The starting design is an antibody Fv modelled against a largely helical target, the Transcription factor CBF/NF-Y/archaeal histone domain-containing protein of an Omnitrophica bacterium.

Target sequence: MSGINWDDKAKDIFDKVISNLPQFHRTIAEKLVKESAENLARDRNSSIVQEKDLVAAFFKEVPPAFKEMMRRLFNKLGIEYEE

Starting design: VH: QVQLPESGPRLVKPSETLSLTCSVSGESISNSLSYWTWIRQHPGKGLEWIGNIDFNGKTNYSPSLKTRLTISIDTSKNQFYLRLNSATAADTAVYYCARLALERDEGGRLTWLTYVWGQGTTVTVSS VL: DIVMTQSPLSLPVTPGEPASISCRSSQSLRERQVNNYSDWYLQKPGQSPQLLIYLDSIRLSGVPDRFSGSGSGTYFTLKISRVEAEDVGVYYCMQHPPGYNTFGQGTKVEIK

Computed backbone of the complex, before any changes:
């Protein structure tokens, strides 16, 4: 469906973060975060998903108790973020 | 509320196939954010994860059981199934169906991935 | 296959005292930049298992703060800072190897 492109850095970060989740969480997170990041990019009238859309999507879609684990993951992977 | 009653024969002879049905109500089994799961509890030995299936029919199986194990799904009946071939006494257990899914809070936000458990059904493998 | 070994298998406790349960996997799971993951369940008598700790150390809402989890590599721990009578039951660790979940044998916690 909607052919929105992903910036190479955003795609790389997405793959890194997803691969660090437990397997059954990966499938669910992949679907929800991908859709959310694409929607956020569209809401800013962008044809490209960027790192900022992806980071915002992760913090929007993960459970509140999981957010601290996501912050640690981003820090360990060297991913800069603003909440 | 999601309900997950298990059904099927409660006595299975050795070497025969153990077959169970989970009849899901309160939610569509076509939910792409859920894994439909079988877990069993052995007398005195505790819990053992068996396997799961998603609505597309993709399965994940416990390595210890996969050579004997088939999990299948029928979305039109809102049911999923367990078949365990070549049953032995070691397969005697309480069998649970369970849904692994994210929960939603009052605002519709996802919270955490948790199991909702069925009541459980005892299956005895005995001659 | 990943084998989860819990210790101890039986844990009689005195109310008010701390308790600790460990869980060790037989081999390292996939190499990761984040801690390996273990969940902890409690099955109270006559009840279905309930999740207490998620992804090593994340406590579910409504779970008392006397429960805490930690771990790295192949070794994971659940601690109860002050055991209460309502904490009796069987505790299971569960891990997330690729393609399946696996439970430890369980630790029966009971008041002595």
């Amino acid at each position: 469906m909607s052919g929105i492109n992903w910036d190479d850095k955003a795609k790389d970060i997405f793959d890194k973060v997803i691969s660090n989740l437990p397997q059954f969480h990966r499938t669910i997170a992949e679907k929800l975060v991908k859709e959310s990041a694409e929607n956020l990019a569209r809401d800013r009238n962008s044809s490209i998903v960027q790192e900022k859309d992806l980071v915002a999507a992760f913090f929007k879609e993960v459970p509140p108790a999981f957010k601290e684990m996501m912050r640690r993951l981003f820090n360990k992977l060297g991913i800069e973020y603003e909440e | 509320q999601v309900q997950l009653p298990e059904s099927g024969p409660r006595l299975v002879k050795p070497s025969e196939t153990l077959s169970l049905t989970c009849s899901v109500s309160g939610e569509s089994i076509s939910n792409s954010l859920s894994y439909w799961t079988w877990i069993r509890q052995h007398p005195g030995k505790g819990l053992e994860w068996i396997g799961n299936i998603d609505f597309n029919g993709k399965t994940n199986y416990s390595p210890s059981l996969k050579t004997r194990l088939t999990i299948s799904i029928d979305t039109s009946k809102n049911q999923f199934y367990l078949r365990l071939n070549s049953a032995t006494a070691a397969d005697t257990a309480v069998y649970y169906c369970a849904r692994l899914a994210l929960e939603r809070d009052e605002g519709g936000r996802l919270t955490w991935l948790t199991y909702v458990w069925g009541q459980g059904t005892t299956v005895t493998v005995s001659s | 296959d990943i084998v989860m070994t819990q210790s101890p298998l039986s844990l009689p406790v005195t109310p008010g005292e701390p308790a600790s349960i460990s869980c060790r996997s037989s081999q390292s799971l996939r190499e990761r930049q984040v801690n390996n993951y273990s969940d902890w369940y409690l099955q109270k008598p006559g009840q279905s298992p309930q999740l207490l700790i998620y992804l090593d150390s994340i406590r579910l809402s409504g779970v008392p703060d006397r429960f805490s989890g930690s771990g790295s590599g192949t070794y994971f721990t659940l601690k109860i800072s002050r055991v209460e009578a309502e904490d009796v039951g069987v505790y299971y660790c569960m891990q997330h190897p690729p393609g399946y979940n696996t439970f430890g044998q369980g630790t029966k916690v009971e008041i002595k």

The prefixes H: and L: mark the binder's heavy and light chains, and unprefixed residues belong to the target. Numbering runs sequentially along each chain. The heavy chain gathers around Phe24 and Ile28, while the light chain covers Pro22 and reaches Ala65, Phe66 and Leu73. All structures and binding outcomes here are computed, and none has been measured. Each mutant is built on and compared with the running best, initially the starting design.

The first mutant combines H:p.Asn60Ser, H:p.Arg109Lys and H:p.Leu113Arg. H:Asn60 hydrogen-bonds to Gln23 and touches Phe24, H:Arg109 lies near the like-charged Lys67, and H:Leu113 rests against Phe24 and His25. The combination is predicted to diminish binding. No reliable pose emerges, though placing a charge beside the Phe24 ring is a plausible cost.

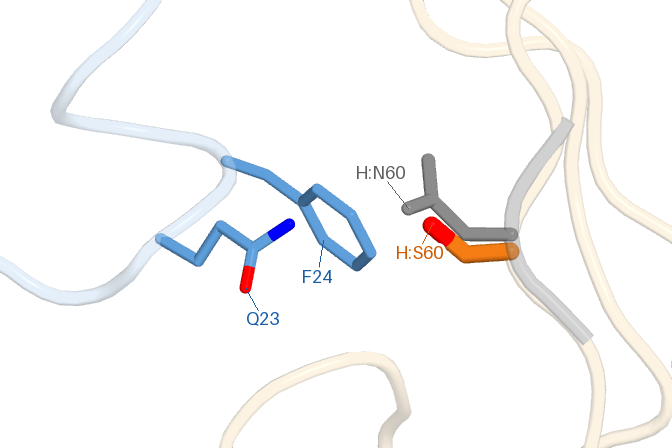
H:p.Asn60Ser overlaid on the earlier pose, with the old side chain gray, the new one orange, and target residues Gln23 and Phe24 blue. Here and below, any dashes link polar atoms that lie close in one sampled model; the discussion ignores those that don't recur across predictions.

Next, H:p.Leu33Ile changes a leucine lying against Ile28 and Leu32, and H:p.Asn52Asp an asparagine against Phe24. The pair is predicted to be deleterious. The model cannot place this mutant with confidence; both swaps preserve size, so altered branching or the new charge may be responsible.

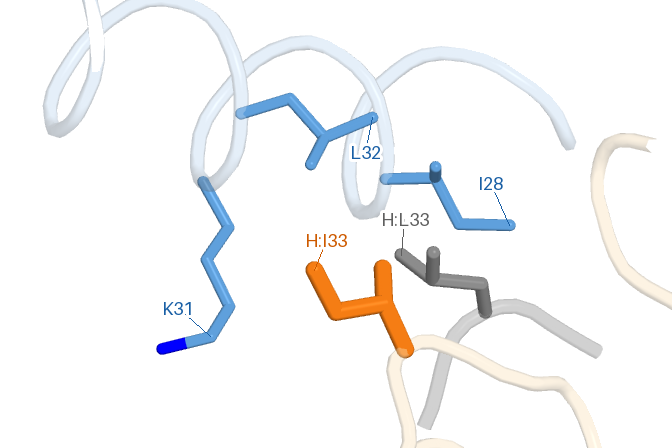
H:p.Leu33Ile with Ile28, Lys31 and Leu32.

H:p.Leu100Ile, L:p.Ile58Leu and L:p.Tyr100Val come together. H:Leu100 contacts Phe24, L:Ile58 lies over Ala65 and Phe66, and L:Tyr100 only grazes Phe24. Predicted binding diminishes sharply, and the pose is uncertain. All the new side chains are hydrophobic, which suggests that shape matters as well as greasiness.

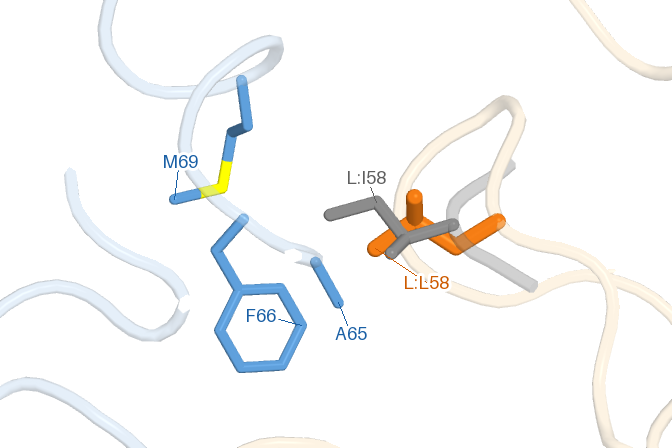
L:p.Ile58Leu with Ala65, Phe66 and Met69.

Another mutant carries H:p.Leu113Val, L:p.Gly99Asn and L:p.Tyr100Arg. The leucine touches Phe24 and His25, the glycine's backbone hydrogen-bonds to Gln23, and the tyrosine skims Phe24. This set is predicted to be strongly deleterious. There is no dependable structure to inspect, but a shorter side chain and a new charge could both erode the packing around Phe24.

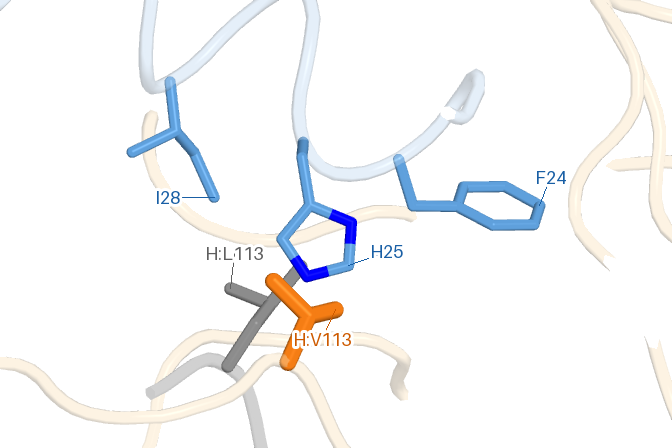
H:p.Leu113Val with Phe24, His25 and Ile28.

H:p.Tyr35Asp, L:p.Tyr37Arg and L:p.Pro98Lys introduce charges. H:Tyr35 leans on Phe24 and Ile28 and hydrogen-bonds to Thr27, L:Tyr37 covers Pro22, and L:Pro98 brushes Gln23. Together they are predicted to diminish binding greatly. The mutant finds no convincing pose, perhaps because charged groups substitute poorly for rings on nonpolar surface.

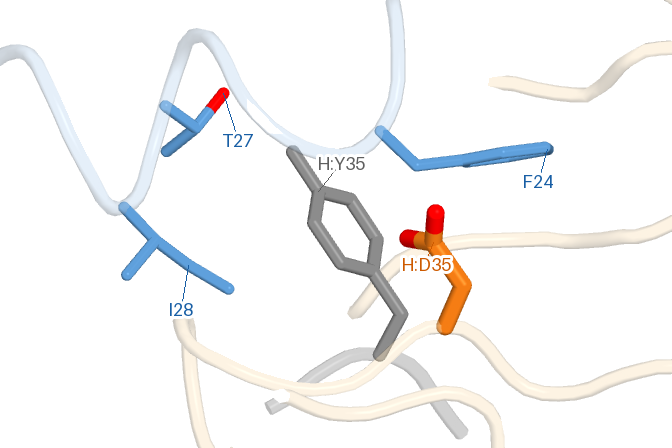
H:p.Tyr35Asp with Phe24, Thr27 and Ile28.

H:p.Asn60Leu replaces a hydrogen-bond partner of Gln23, H:p.Leu113Phe enlarges the residue against Phe24 and His25, and L:p.Leu55Asp alters a contact with Phe66. The predicted effect is severely deleterious. With the pose unresolved, a lost hydrogen bond, crowding and a buried charge all remain possible causes.

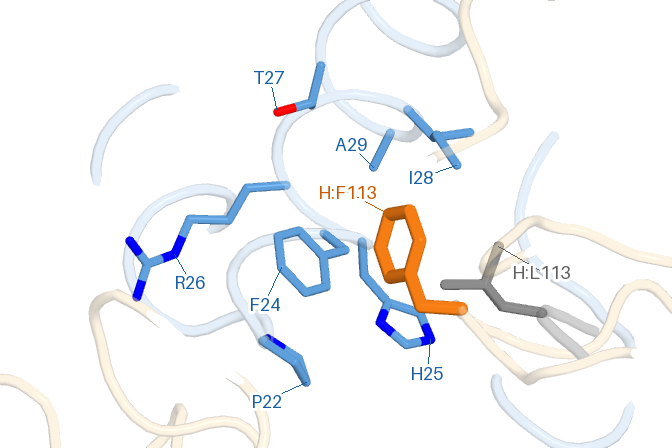
H:p.Leu113Phe overlaid on the earlier pose, with the stretch from Pro22 to Ala29.

L:p.Asn35Phe is paired with L:p.Gly99Asn. L:Asn35 has no consistent target contact, and L:Gly99 binds Gln23 through its backbone. The pair is predicted to boost binding and becomes the running best. L:Phe35 now lies against Arg72 and Leu73, while L:Asn99 keeps the backbone bond. The pose shifts: H:Tyr35 and H:Asn60 make new contacts with Gln23 and H:Leu102 reaches Phe24, while H:Trp49 and H:Asn52 leave Phe24 and H:Ser32 releases Lys31. The added aromatic packing is a likely benefit, though neither mutation is tested alone.

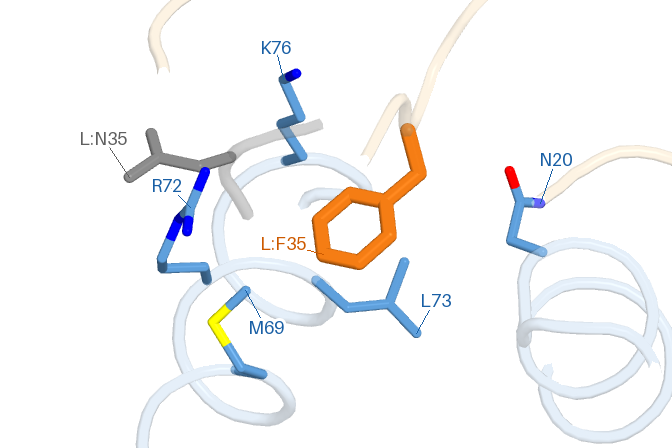
L:p.Asn35Phe with Asn20, Met69, Arg72, Leu73 and Lys76, the old binder overlaid on the new pose.

Then come H:p.Ser34Ala, H:p.Tyr35Phe and H:p.Thr111Ser. H:Ser34 grazes Phe24, H:Tyr35 touches that ring and hydrogen-bonds to the Gln23 backbone, and H:Thr111 skims Pro63 and Ala65. This mutant is predicted to be beneficial and takes over as the running best. H:Phe35 packs against Gln23 and Phe24, while H:Ala34 and H:Ser111 remain marginal. Elsewhere, H:Leu33 meets Ile28 and H:Arg109 hydrogen-bonds to the Lys60 backbone. The tyrosine hydroxyl appears dispensable, and the gain may come from the loops settling differently.

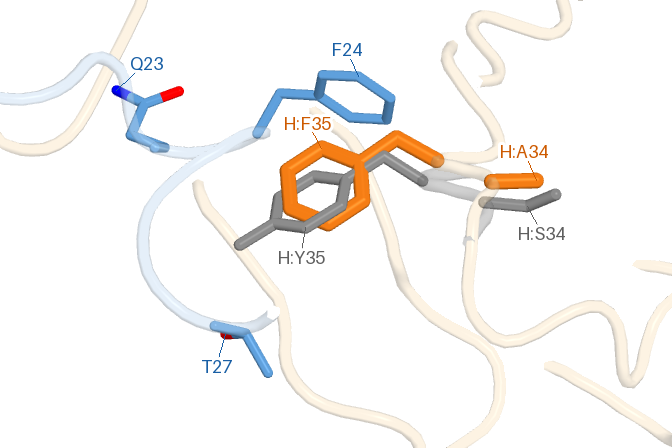
H:p.Tyr35Phe and H:p.Ser34Ala with Gln23, Phe24 and Thr27.

H:p.Trp112Glu, L:p.Gln33Arg and L:p.Pro98Asp follow. H:Trp112 makes no lasting target contact, L:Gln33 brushes Asn20, and the L:Pro98 backbone hydrogen-bonds to Arg26. A large loss of binding is predicted. H:Glu112 stays off the target, L:Arg33 makes only glancing contacts, and L:Asp98 loses the Arg26 bond. L:Val34 gains Leu73, but packing against Gln23, Phe66 and Lys76 falls away elsewhere. The tryptophan and proline may help hold their loops in shape.

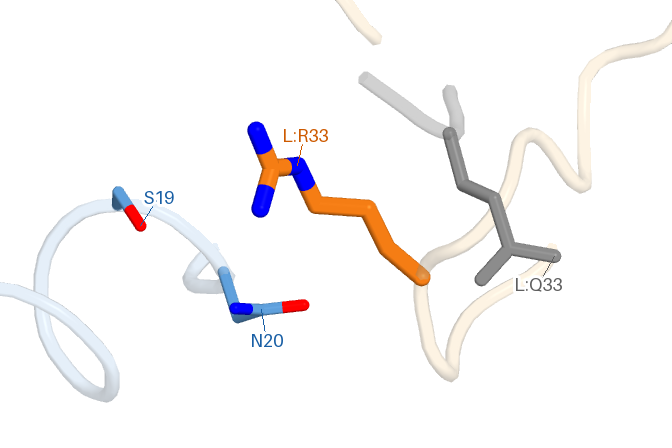
L:p.Gln33Arg with Ser19 and Asn20, the old binder overlaid on the new pose.

The next set is H:p.Leu100Ile, H:p.Leu113Glu and L:p.Phe35Val. Both leucines touch Phe24, and H:Leu113 also reaches Phe66. L:Phe35 spans Met69, Arg72, Leu73 and Lys76, with a backbone bond to Asn20. These mutations are predicted to be highly deleterious. The Phe24 contacts persist, but H:Glu113 loses Phe66, L:Val35 loses Met69 and Arg72, and H:Phe35 slips off Gln23. Valine probably covers too little of the helix, and glutamate is a poor neighbor for aromatic rings.

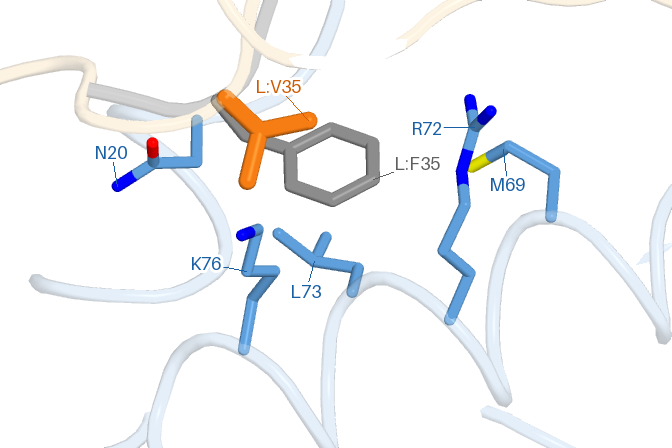
L:p.Phe35Val with Asn20, Met69, Arg72, Leu73 and Lys76.

H:p.Asn52Asp joins H:p.Leu102Phe and H:p.Leu113Arg. H:Asn52 now only grazes Gln23, H:Leu102 nestles among Phe24, His25, Ile28 and Phe66, and H:Leu113 bridges Phe24 and Phe66. Binding is predicted to diminish steeply. No trustworthy pose results; extra bulk and charge may overwhelm a patch that leucines already fill.

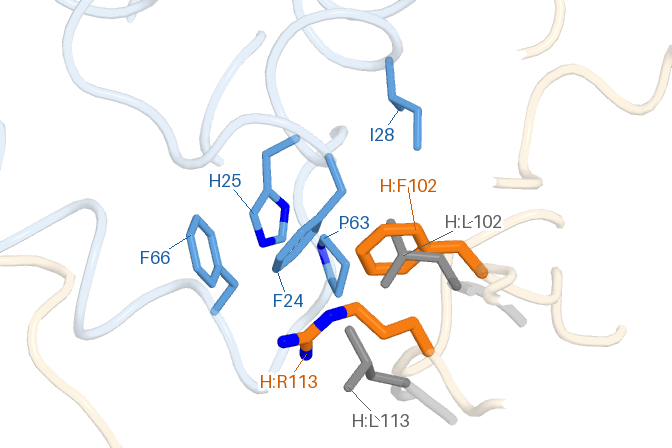
H:p.Leu102Phe and H:p.Leu113Arg with Phe24, His25, Ile28, Pro63 and Phe66.

H:p.Phe35Val is combined with H:p.Tyr115Leu and L:p.Gln33Arg. H:Phe35 contacts Gln23 and Phe24, H:Tyr115 has no regular target partner, and L:Gln33 brushes Asn20. The trio is predicted to boost binding and is carried forward as the running best. H:Val35 keeps Phe24, L:Arg33 packs against Asn20, and H:Leu115 stays off the target. H:Asn52 gains a hydrogen bond to Gln23, possibly using room freed by the smaller valine, while H:Leu113 loses Phe66. The same arginine appeared in a mutant that fared much worse, so its own contribution is unclear.

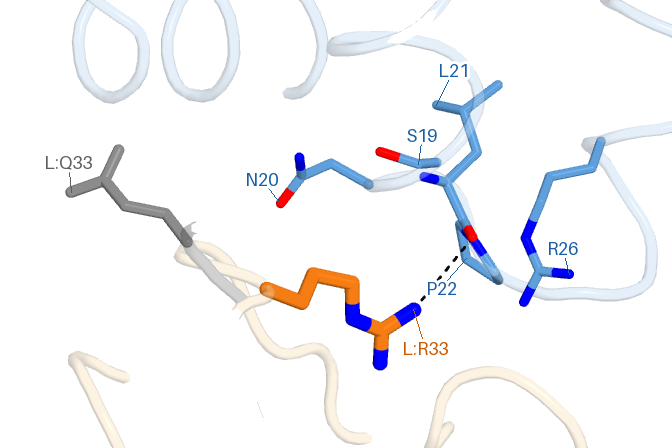
L:p.Gln33Arg with Ser19 to Pro22 and Arg26, the old binder overlaid on the new pose.

L:p.Tyr37His and L:p.Ile58Tyr come next. L:Tyr37 hydrogen-bonds to the Asn20 backbone and touches Leu21, Pro22 and Met69, while L:Ile58 covers Ala65 and Phe66. The prediction for this pair is deleterious. L:Tyr58 keeps its partners, but L:His37 retains only Met69. L:Leu55 gains Met69, and H:Arg109 loses its Lys60 bond. Histidine is probably too short to reproduce the tyrosine's reach.

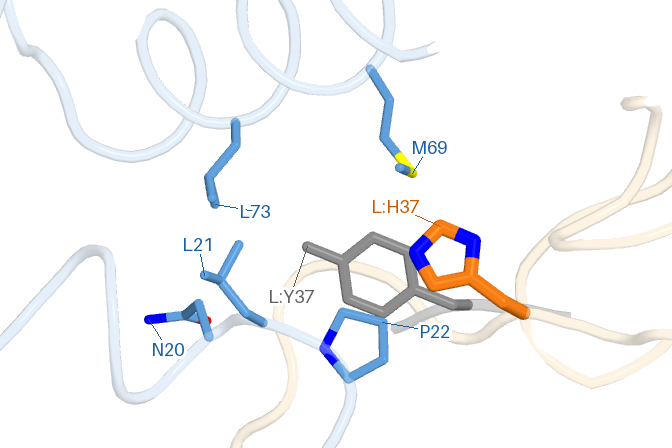
L:p.Tyr37His with Asn20, Leu21, Pro22, Met69 and Leu73.

Another mutant brings together H:p.Asn60Ile, L:p.Leu55Arg and L:p.Asp56Ile. H:Asn60 hydrogen-bonds to Gln23, L:Leu55 rests on Pro22, and L:Asp56 touches Met69 and forms a salt bridge with Arg72. It is predicted to diminish binding substantially. Its placement is unreliable, but isoleucine can supply neither polar interaction, and arginine brings charge to a nonpolar contact.

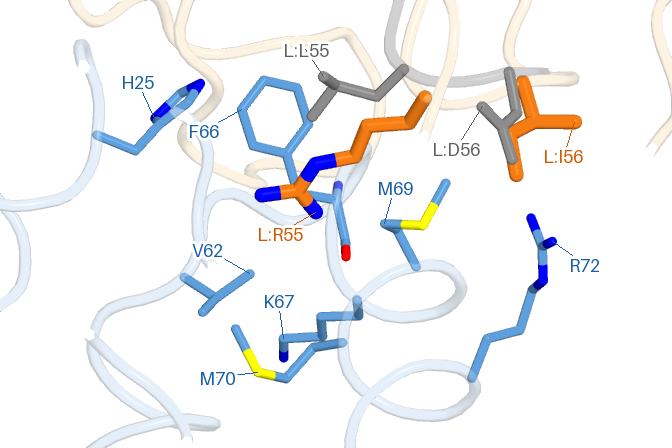
L:p.Leu55Arg and L:p.Asp56Ile overlaid on the earlier pose, with target residues including His25, Phe66, Met69 and Arg72.

H:p.Ser32Thr, L:p.Arg33Gly and L:p.Pro98Ala alter a serine grazing Ile28, the arginine against Asn20, and the proline whose backbone bonds to Arg26. They are predicted to be deleterious. H:Thr32 stays marginal, L:Gly33 trades packing for a backbone bond to Asn20, and L:Ala98 loses the Arg26 bond. Nearby light-chain residues let go of Leu21, Arg72 and Leu77, suggesting that the more flexible loops sit less snugly.

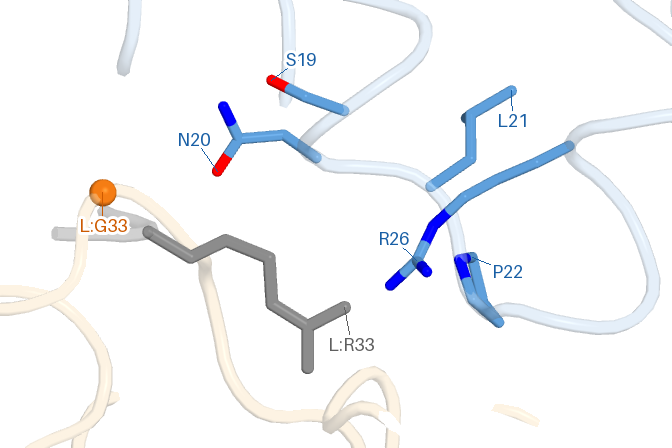
L:p.Arg33Gly with Ser19 to Pro22 and Arg26.

In L:p.Tyr54Phe with L:p.Asp56Glu, the tyrosine starts out against His25 and Phe66, hydrogen-bonding to the former, and the aspartate touches Met69 and pairs with Arg72. Predicted binding diminishes. L:Phe54 preserves the packing but lacks the hydrogen bond, and L:Glu56 merely brushes Arg72. Keeping a ring or a charge seems insufficient when the polar geometry changes.

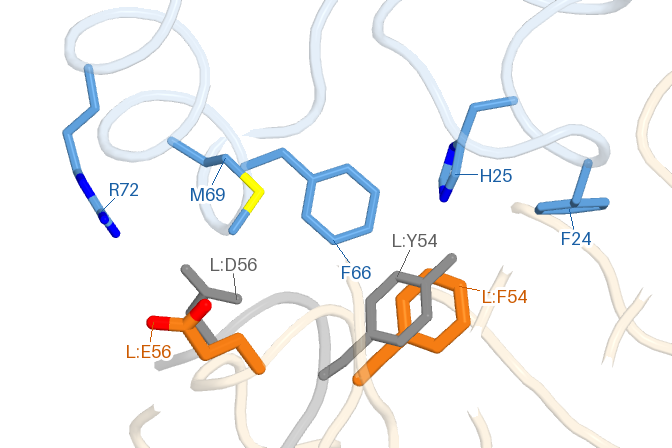
L:p.Tyr54Phe and L:p.Asp56Glu with Phe24, His25, Phe66, Met69 and Arg72.

H:p.Ala34Ile enlarges a residue at the fringe of Phe24, and L:p.Pro98Gln replaces the proline bonded to Arg26. The result is predicted to be deleterious. H:Ile34 still only grazes Phe24 and L:Gln98 keeps the backbone bond, so the contacts do not explain the decline.

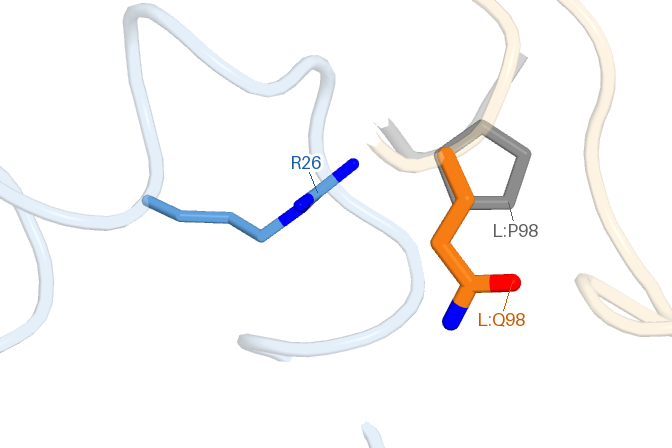
L:p.Pro98Gln with Arg26.

H:p.Leu102Gln, L:p.Phe35Val and L:p.Ile58Asn act on hydrophobic contacts. H:Leu102 sits among Phe24, His25, Ile28 and Phe66, L:Phe35 spans the helix from Met69 to Lys76, and L:Ile58 covers Ala65 and Phe66. This mutant is predicted to diminish binding markedly. It yields no credible pose, plausibly because nonpolar coverage shrinks at several sites at once.

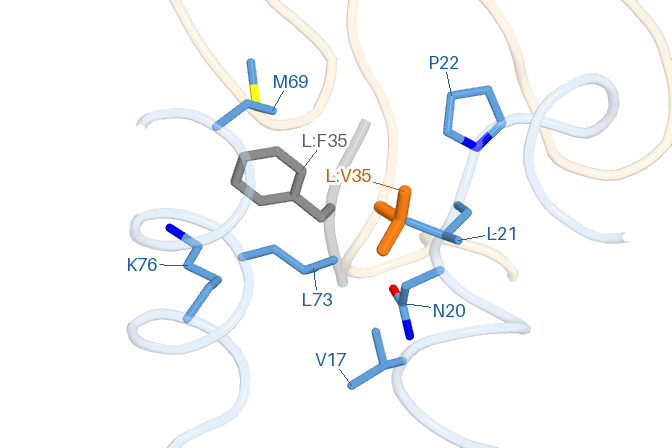
L:p.Phe35Val overlaid on the earlier pose, with target residues including Asn20, Met69, Leu73 and Lys76.

The overall best design carries H:p.Ser34Ala, H:p.Tyr35Val, H:p.Thr111Ser, H:p.Tyr115Leu, L:p.Gln33Arg, L:p.Asn35Phe and L:p.Gly99Asn. It is predicted to bind far better than the starting design, and its interface is modelled with confidence.

Final design: VH: QVQLPESGPRLVKPSETLSLTCSVSGESISNSLAVWTWIRQHPGKGLEWIGNIDFNGKTNYSPSLKTRLTISIDTSKNQFYLRLNSATAADTAVYYCARLALERDEGGRLSWLTLVWGQGTTVTVSS VL: DIVMTQSPLSLPVTPGEPASISCRSSQSLRERRVFNYSDWYLQKPGQSPQLLIYLDSIRLSGVPDRFSGSGSGTYFTLKISRVEAEDVGVYYCMQHPPNYNTFGQGTKVEIK

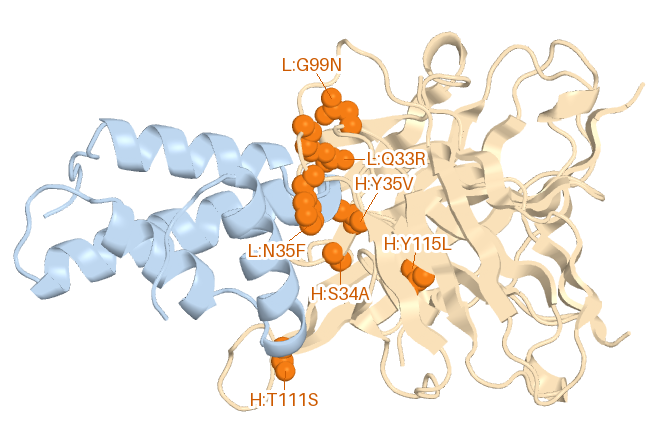
The whole final complex, with the target pale blue, the binder pale orange, and side chains that differ from the start as orange spheres.

Because every mutant combines mutations, the lessons for single positions are inferences. The predictions favor medium-sized hydrophobic side chains around Phe24, His25, Ile28 and Phe66: leucines at H:100, H:102 and H:113, and isoleucine at L:58. Valine suffices at H:35. On the light chain they favor aromatic reach, with L:Phe35 across Met69, Arg72, Leu73 and Lys76, and L:Tyr37 against Asn20, Leu21 and Pro22, beside L:Leu55.

The favored polar contacts are precise: asparagines at H:52 and H:60 for Gln23, the L:Tyr54 hydroxyl for His25, L:Asp56 for Arg72, and the backbone of L:Pro98 for Arg26. The predictions argue against putting charged or polar groups in place of the hydrophobic contacts, shrinking L:Phe35 or L:Tyr37, replacing L:Pro98, or assuming that a chemically similar side chain will fit equally well.